# Designing a minibinder for a bacterial DUF695 protein

The target is a bacterial DUF695 domain-containing protein.

Target sequence: MSYDLMVFEPASAPADHDEFMTWYRAQTEWAEDHAYNDPKVSTPRLSAFFHEIIKQYPAMNGPYGVEELDDEDEDDALVSDYTVGQSVIYIAFAWSKAEGAYPEVLRLATKHQIGFFDVSSNNEEVWLPDGKGGLAIVHKA

Starting binder sequence: VIPYERLINPLLAQLMRALSDVEDPEDREELIDAAIEEFREHAAPEDEARFEDEVERRVRIFL

In silico complex, binder last:
């Protein structure tokens, strides 16, 4: 079972929560015409986020991905599945790493001032830049 | 025939999402088989082994 988080470009996403969920569902149809594995297609802030997060959670494939996994290395559980779009990066983490992944993704999303959406949460919590260097939760309507 | 690069990550993302809702091993196996069959329907035959390796890596790490 994976623990899924998404980061996104704030300017590309609707601020209204209902419109955000419609946009989110459209984004996850993965309909863009590229490989979904290279942040060169992403915004500069998403690309910067990607290059930092993969230092702790290596990418499973793509031009920055690991080529082989060691069966006996616990670092294998750190390897995560990145679906890299123009406006979103969708990340599947091993469930055993969820406690570490959530705060690290949120920390880096805050650092790079990008949106954060906890896909695995039941509350549909969406975080956006707050204009003060942090992120704030957008409440459900 | 769709190039490997265009098929792999969307199919894997869809599969991993489906597997997150399913705990029964036989149901998981059916989802994996369906994803391999969908890949096979669109891809060059020589790319199937590469896709299967990507699925196995995710099964080992996430399941």
């Amino acid at each position: 079972m994976s623990y899924d988080l998404m980061v996104f470009e704030p300017a590309s996403a609707p601020a209204d929560h209902d419109e955000f969920m419609t946009w989110y569902r459209a984004q996850t149809e993965w309909a863009e015409d590229h490989a979904y594995n290279d942040p060169k297609v992403s915004t500069p802030r998403l690309s910067a986020f990607f290059h930092e997060i993969i230092k702790q959670y290596p990418a499973m494939n793509g031009p920055y991905g690991v080529e082989e996994l060691d069966d006996e290395d616990e670092d294998d559980a750190l390897v995560s599945d990145y679906t890299v779009g123009q406006s979103v990066i969708y990340i599947a983490f091993a469930w055993s790493k969820a406690e570490g992944a959530y705060p690290e993704v949120l920390r880096l999303a805050t650092k790079h001032q990008i949106g954060f959406f906890d896909v695995s949460s039941n509350n549909e919590e969406v975080w956006l830049p707050d204009g003060k260097g942090g992120l704030a939760i957008v409440h459900k309507a | 025939v769709i190039p490997y690069e265009r098929l792999i990550n969307p199919l894997l993302a869809q599969l991993m999402r489906a597997l997150s809702d399913v705990e029964d091993p036989e149901d998981r196996e059916e989802l994996i088989d369906a994803a391999i069959e969908e890949f096979r329907e669109h891809a060059a035959p020589e790319d199937e082994a590469r896709f299967e390796d990507e699925v196995e890596r995710r099964v080992r790490i996430f399941l």

All structures and binding outcomes described here are computed, not measured.

## Design 1: I61L

The starting binder is the first reference. Its Ile61, in helix 3, only grazes target Met60, Leu69, Asp76, Ala77, Val79 and Ala94. Is I61L better, worse or a tie?

Prediction: A tie, so the reference stays. Leu61 rests against target Met60 and Asp76, but reshaping this small hydrophobic side chain apparently adds little.

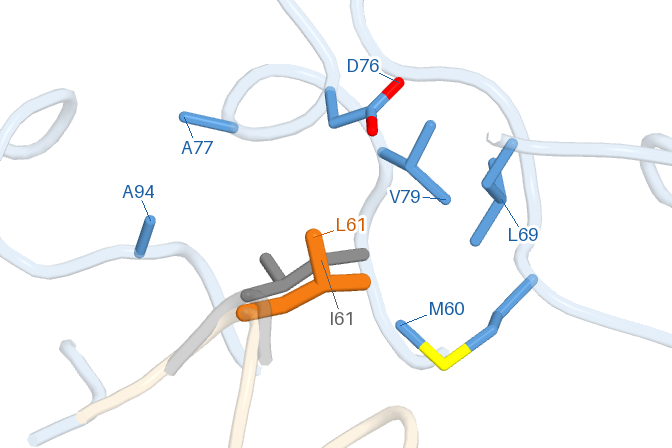
I61L beside target Met60 and Asp76, with the old side chain gray, the new one orange and target residues blue. These views use one predicted model apiece and draw its polar contacts as dashes; only those that persist from model to model count as bonds in the text.

## Design 2: F62R

Binder Phe62, in helix 3, lies against target Ser2, Met60, Asp81, Ala92, Phe93 and Ala94, and shares a backbone hydrogen bond with target Met1. Does F62R affect binding?

Prediction: It seems to: binding weakens, and the replacement is dropped. Arg62 cannot be placed reliably. A flexible, charged side chain probably suits this largely nonpolar patch less well than a flat ring.

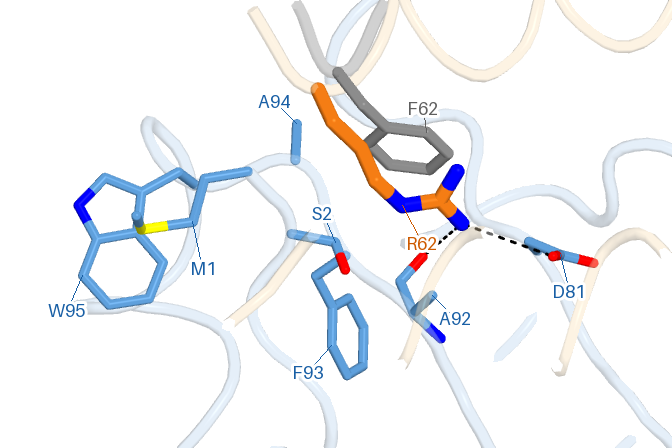
F62R with target Met1, Ser2, Asp81, Ala92 and Phe93.

## Design 3: R57E

Binder Arg57, in helix 3, hydrogen-bonds to the backbone of target Met60 and leans on target Met60 and Leu69. Would dropping R57E mean missing a better binder?

Prediction: No, drop it; modelled binding declines. The new arrangement is uncertain, but glutamate cannot donate arginine's hydrogen bond, and this acidic target may repel it.

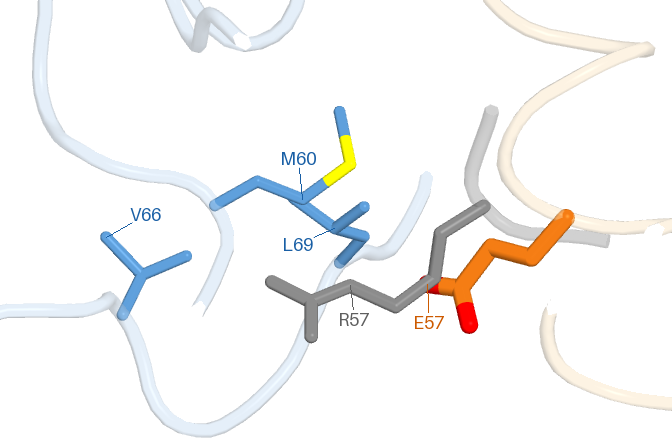
R57E with target Met60, Val66 and Leu69.

## Design 4: E5K, R6M, R57V, L63E

In binder helix 1, Glu5 brushes target Ala35 and Asn37, while Arg6 forms a salt bridge with target Asp33 and touches His34. Binder Arg57 holds target Met60 and Leu69, and the terminal Leu63 grazes target Met1. Would these four replacements hurt binding?

Prediction: Yes, they are expected to hurt badly, and none is kept. No dependable structure emerges. Losing both arginines' polar contacts is a plausible cause, though the effects cannot be separated.

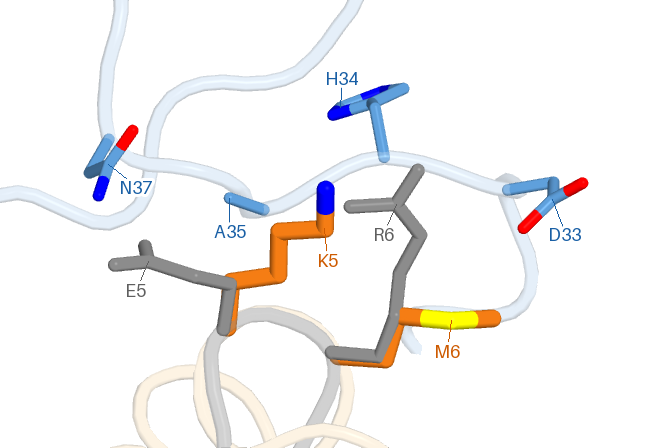
E5K and R6M overlaid on the reference pose, with target Asp33, His34, Ala35 and Asn37.

## Design 5: E5V, A13P

Binder Glu5 lightly touches target Ala35 and Asn37, and Ala13, further along helix 1, sits against target Trp30. Should E5V with A13P count as a gain-of-binding design?

Prediction: No, it loses predicted binding and is set aside. Its contacts are unresolved. Proline lacks the backbone hydrogen that a helix needs and may distort helix 1, although E5V could contribute.

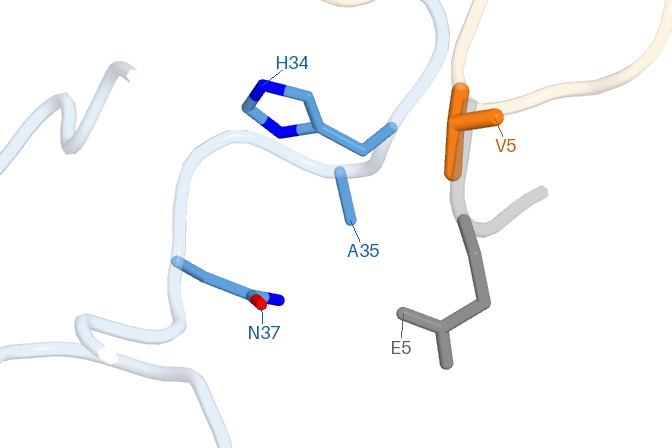
E5V with target His34, Ala35 and Asn37.

## Design 6: A13I, R17N, E54T, R58Q

In binder helix 1, Ala13 meets target Trp30 and Arg17 pairs with target Asp4. In helix 3, Glu54 grazes target Met60 and Asn61, while Arg58 lies on target Met60 and forms a salt bridge with Asp81. Does this set improve binding, or is it a liability?

Prediction: It is a likely liability, and the reference stands. The binder's placement is unclear, but removing two salt bridges or crowding target Trp30 could explain the decline.

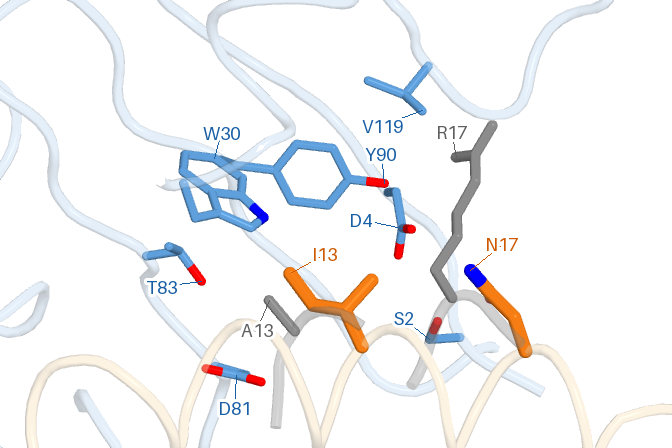
A13I and R17N with target Asp4, Trp30, Thr83 and Tyr90.

## Design 7: E5L, I8Y, R17M, R58K

In binder helix 1, Glu5 skims target Ala35 and Asn37, and Ile8 skims target Asn61. Binder Arg17 and Arg58 pair with target Asp4 and Asp81, respectively. Is this design better, worse or a tie?

Prediction: Worse, so nothing carries forward. There is no trustworthy pose to inspect. Methionine cannot form a salt bridge, and lysine keeps arginine's charge without its shape, but any of the four replacements may be responsible.

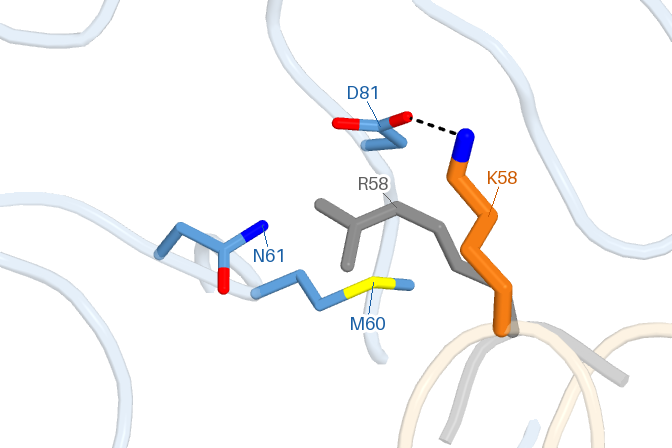
R58K with target Met60, Asn61 and Asp81.

## Design 8: I61W

Binder Ile61 makes only glancing contact with the target surface around Met60, Asp76 and Val79. Does I61W affect binding?

Prediction: It seems to: binding weakens, and Ile61 stays. Where the tryptophan settles is uncertain; its broad, rigid ring may not fit the available space.

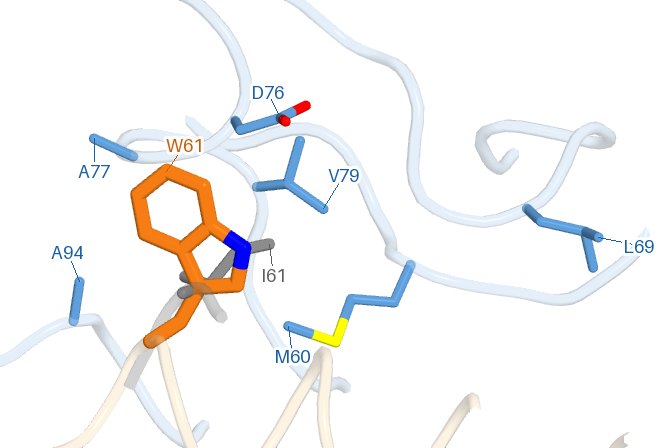
I61W with target Met60, Leu69, Asp76 and Val79.

## Design 9: S20N

Binder Ser20, in helix 1, scarcely reaches target Met1 and Ser2. Would dropping S20N mean missing a better binder?

Prediction: Yes, keep it; it is expected to bind better and becomes the reference. Asn20 hydrogen-bonds to the backbone and side chain of target Ser2, and to target Asp4. The longer amide probably reaches partners that serine cannot. Elsewhere, binder Arg17 gains contact with target Thr28 and Tyr90, while binder Arg57 loses its packing against target Leu69.

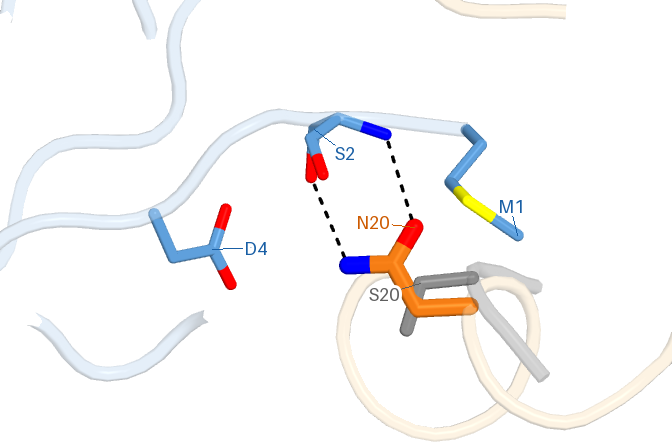
S20N with target Met1, Ser2 and Asp4.

## Design 10: N9Q, R58I, I61R, L63F

Binder Asn9, in helix 1, rests on target Tyr36 and hydrogen-bonds to its backbone and to target Asn61. Binder Arg58 and Ile61 touch target Met60, Arg58 also pairs with target Asp81, and binder Leu63 grazes target Met1. Would these replacements hurt binding?

Prediction: No, they should help, and all four enter the reference. Gln9 touches target Tyr36 and hydrogen-bonds to Asp81 and Thr83. Binder Arg61 lies along target Met60, Leu69 and Asp76, bonding to the Asp76 backbone, and binder Phe63 meets target Met1. Binder Ile58 keeps target Met60 but loses the salt bridge, while binder Met16 now touches target Asp81. Together, the new contacts seem to outweigh the losses.

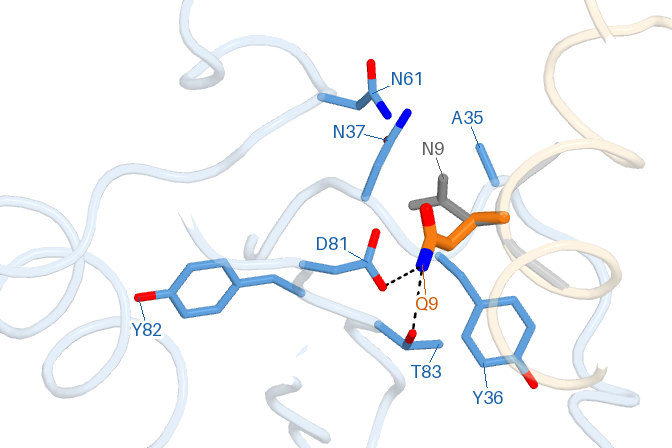
N9Q with target Tyr36, Asn61, Asp81 and Thr83.

## Design 11: R57F, F63T

In this reference, binder Arg57 lies against target Leu69, and binder Phe63 against target Met1. Should R57F with F63T count as a gain-of-binding design?

Prediction: No, computed binding falls sharply, and both are discarded. The design has no reliable pose. Removing a positive charge near an acidic surface and shrinking the partner of target Met1 could each be costly.

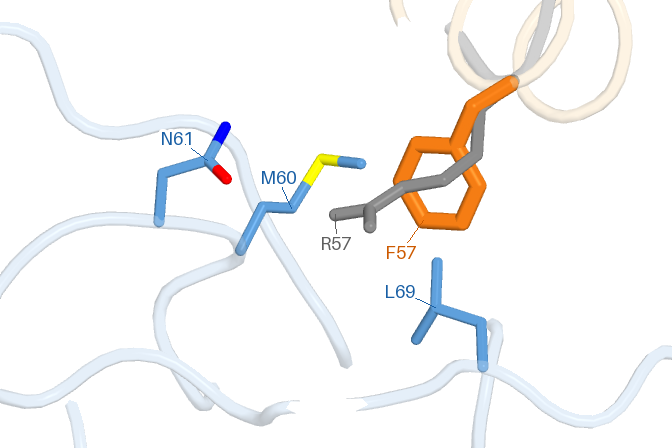
R57F overlaid on the reference pose, with target Met60, Asn61 and Leu69.

## Design 12: E5D, R6V, R60M, F62H

Binder Glu5 grazes target Ala35. Binder Arg6 and Arg60, the latter in helix 3, form salt bridges with target Asp33 and Asp71, respectively. Binder Phe62 nestles among target Ser2, Met60, Phe93 and Ala94. Does this set improve binding, or is it a liability?

Prediction: It is expected to be a severe liability and is not kept. The new contacts are unknown, but trading away two salt bridges while making the ring at 62 smaller and more polar may undermine both helices' hold.

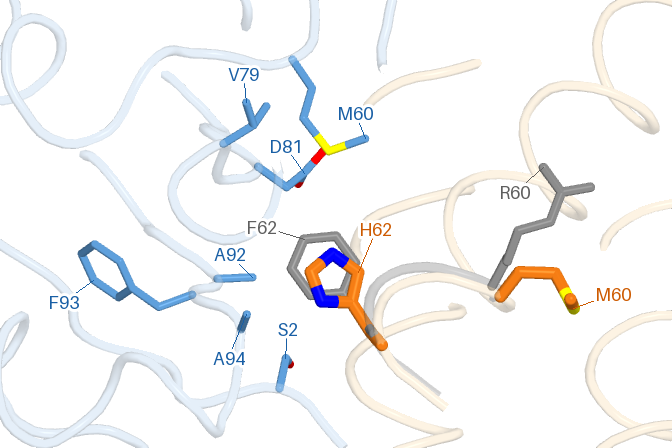
F62H and R60M overlaid on the reference pose, with target Met60, Asp81, Phe93 and Ala94.

## Design 13: R6L, N20H, E54P, F62L

Binder Arg6 pairs with target Asp33, Asn20 hydrogen-bonds to target Ser2, Glu54 hydrogen-bonds to target Asn61, and Phe62 covers the patch around target Phe93. Is this design better, worse or a tie?

Prediction: Far worse, so the reference holds. The binder cannot be positioned with confidence. Four contacting residues change at once, and proline may also bend helix 3, so no single cause stands out.

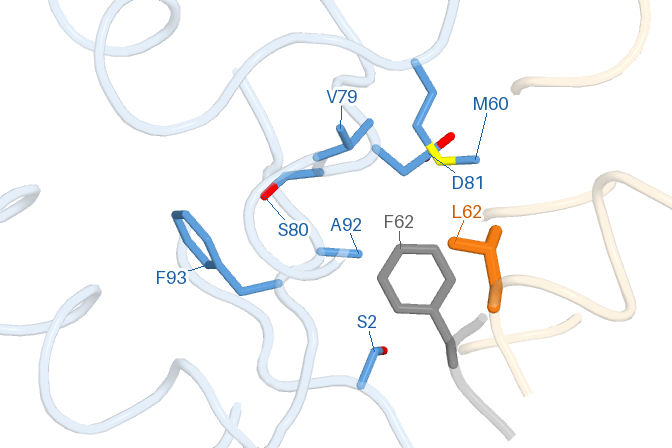
F62L overlaid on the reference pose, with target Ser2, Met60, Ala92 and Phe93.

## Design 14: E52R, I58R

In binder helix 3, Glu52 has no lasting contact with the target, and Ile58 rests on target Met60. Does E52R with I58R affect binding?

Prediction: It seems to: binding improves greatly, and this becomes the reference. The restored Arg58 keeps target Met60 and regains the salt bridge with Asp81. Binder Gln9 adds a hydrogen bond to target Asn61, and binder Arg61 and Phe62 pick up target Val79 and Ala92, respectively. The salt bridge is an appealing explanation, but Arg52, though still without a steady partner, may help by making the binder less negative toward an acidic target.

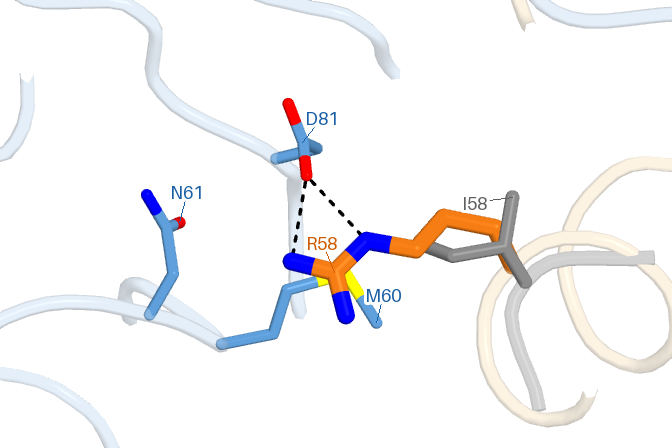
I58R with target Met60, Asn61 and Asp81.

## Design 15: Q14R, E30A

Binder Gln14, in helix 1, brushes target Glu29 and Trp30, while binder Glu30, in helix 2, has no steady target partner. Would dropping this pair mean missing a better binder?

Prediction: No, it should bind about the same, and the reference stays. Arg14 only skims target Thr28, Glu29 and Trp30, and binder Ala30 remains unengaged. Binder Arg57 gains a hydrogen bond to the backbone of target Val66, with no evident benefit.

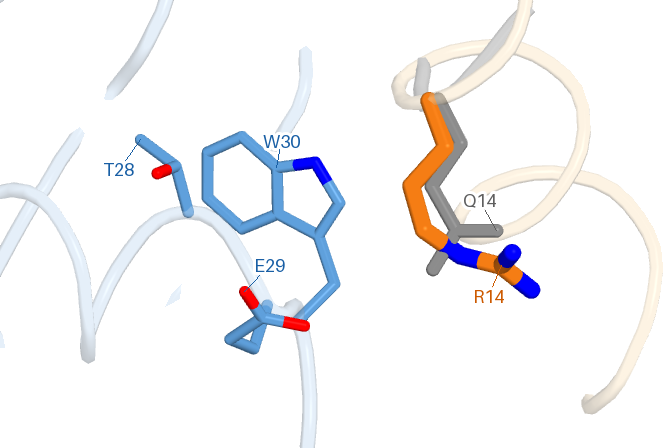
Q14R with target Thr28, Glu29 and Trp30.

## Design 16: A13I, F63V

Binder Ala13 now fits against target Trp30 and Thr83, and binder Phe63 lies on target Met1. Would A13I with F63V hurt binding?

Prediction: Yes, it is predicted to hurt greatly, and neither is retained. The geometry is unresolved. Isoleucine may be too bulky where alanine fits closely, and valine may be too short to cover target Met1; neither is tested alone.

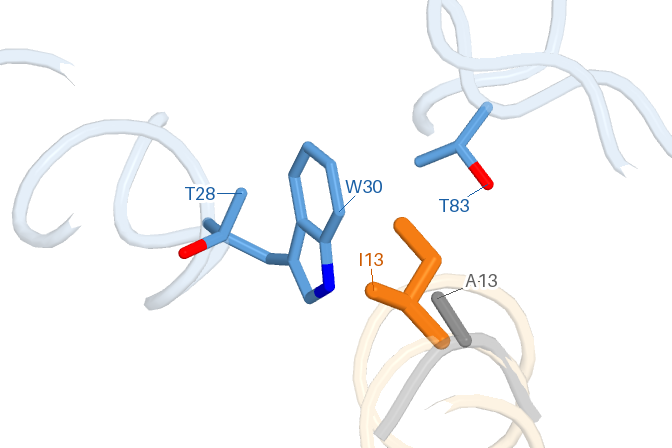
A13I overlaid on the reference pose, with target Thr28, Trp30 and Thr83.

## Design 17: Q9M

Binder Gln9 lies against target Tyr36 and Thr83 and hydrogen-bonds to target Asn61, Asp81 and Thr83. Should Q9M count as a gain-of-binding design?

Prediction: No, it loses modelled binding, so Gln9 stays. Met9 touches target Tyr36 and Asn61 but makes none of those hydrogen bonds, and binder Met16 loses contact with target Asp81. Since methionine and glutamine are similar in size, the amide is probably what matters.

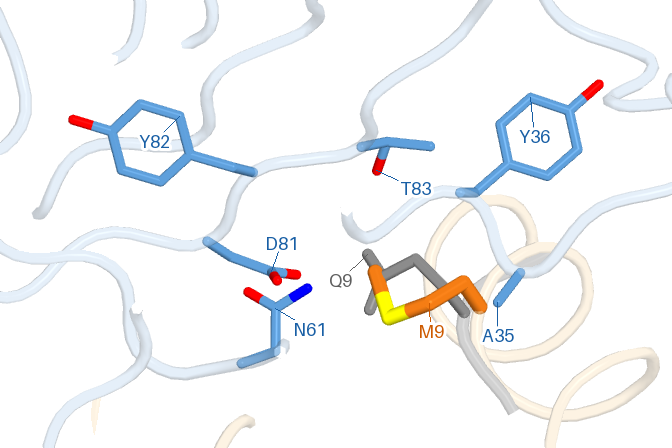
Q9M with target Tyr36, Asn61, Asp81 and Thr83.

## Design 18: Q14R

Binder Gln14 makes only faint contact with target Glu29 and Trp30. Does Q14R alone improve binding, or is it a liability?

Prediction: Neither; it appears neutral and is not adopted. Arg14 again only brushes the target, while binder Arg17 gains a hydrogen bond to target Thr28. Position 14 seems peripheral, and comparison with design 15 suggests that E30A also matters little.

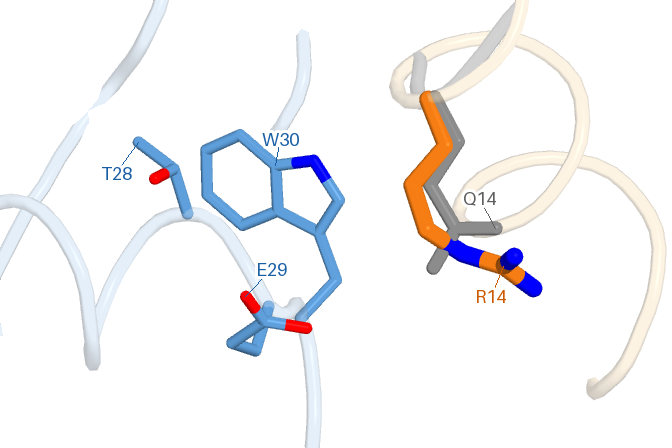
Q14R beside target Thr28, Glu29 and Trp30.

## Design 19: E5D, R17L, R61M, F62Y

Binder Glu5 grazes target Ala35 and Asn37. Binder Arg17 hydrogen-bonds to target Tyr24 and Tyr90 and touches Thr28. Binder Arg61 lies on target Met60 and Val79 and bonds to the Asp76 backbone, while binder Phe62 occupies the patch around target Phe93. Is this design better, worse or a tie?

Prediction: Far worse, and the reference is unchanged. Binder Asp5 just grazes target Ala35. Leu17 still touches target Thr28 and Tyr90, and Met61 still touches target Met60, but the arginines' hydrogen bonds are gone. Binder Tyr62 keeps most ring contacts and adds hydrogen bonds to the backbones of target Asp81 and Ala92. The lost bonds and positive charges may explain the drop, though a cost from tyrosine cannot be excluded.

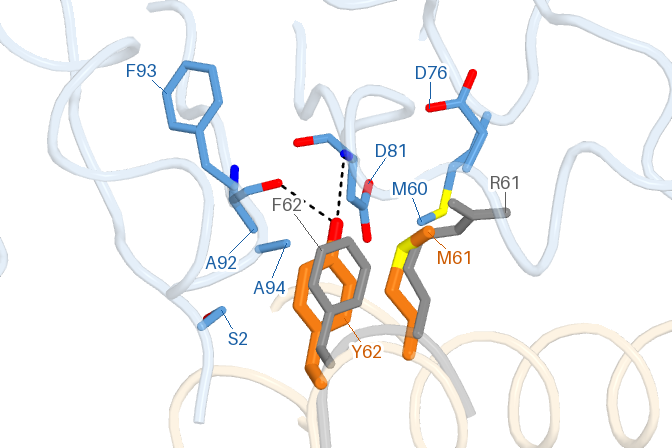
F62Y and R61M with target Met60, Asp76, Asp81 and Ala92.

## What does this target want from a binder?

Design 14 is the best overall and is predicted to bind far better than the start. It carries N9Q, S20N, E52R, I61R and L63F, with the original Arg58 restored.

Final sequence: VIPYERLIQPLLAQLMRALNDVEDPEDREELIDAAIEEFREHAAPEDEARFRDEVERRVRRFF

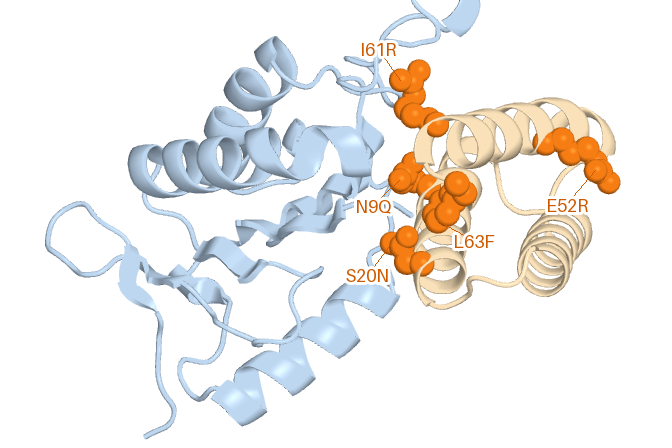
The whole final complex, with the target pale blue, the binder pale orange and side chains that differ from the start as orange spheres.

Along binder helix 1, the predictions favor polar side chains long enough to reach their partners. Single replacements support Gln9, which bonds to target Asn61, Asp81 and Thr83, and Asn20, which bonds to target Ser2 and Asp4. Grouped replacements suggest keeping Arg6 for target Asp33, Arg17 for target Tyr24 and Tyr90, and a small Ala13 against target Trp30.

Along binder helix 3, they favor arginines at 57, 58 and 61. All three lie against target Met60, while their tips engage the target's Met60 backbone, Asp81 side chain and Asp76 backbone, respectively. The favored design also has Phe62 on the patch around target Ala92, Phe93 and Ala94, and Phe63 on target Met1. Support for Arg58, Arg61 and Phe63 comes only from combined changes.

The predictions disfavor glutamate at binder position 57, tryptophan at 61, arginine at 62 and methionine at 9. Designs that put proline in a contacting helix or remove several interface arginines also fare poorly, while the replacements tried at positions 14 and 30 make little difference.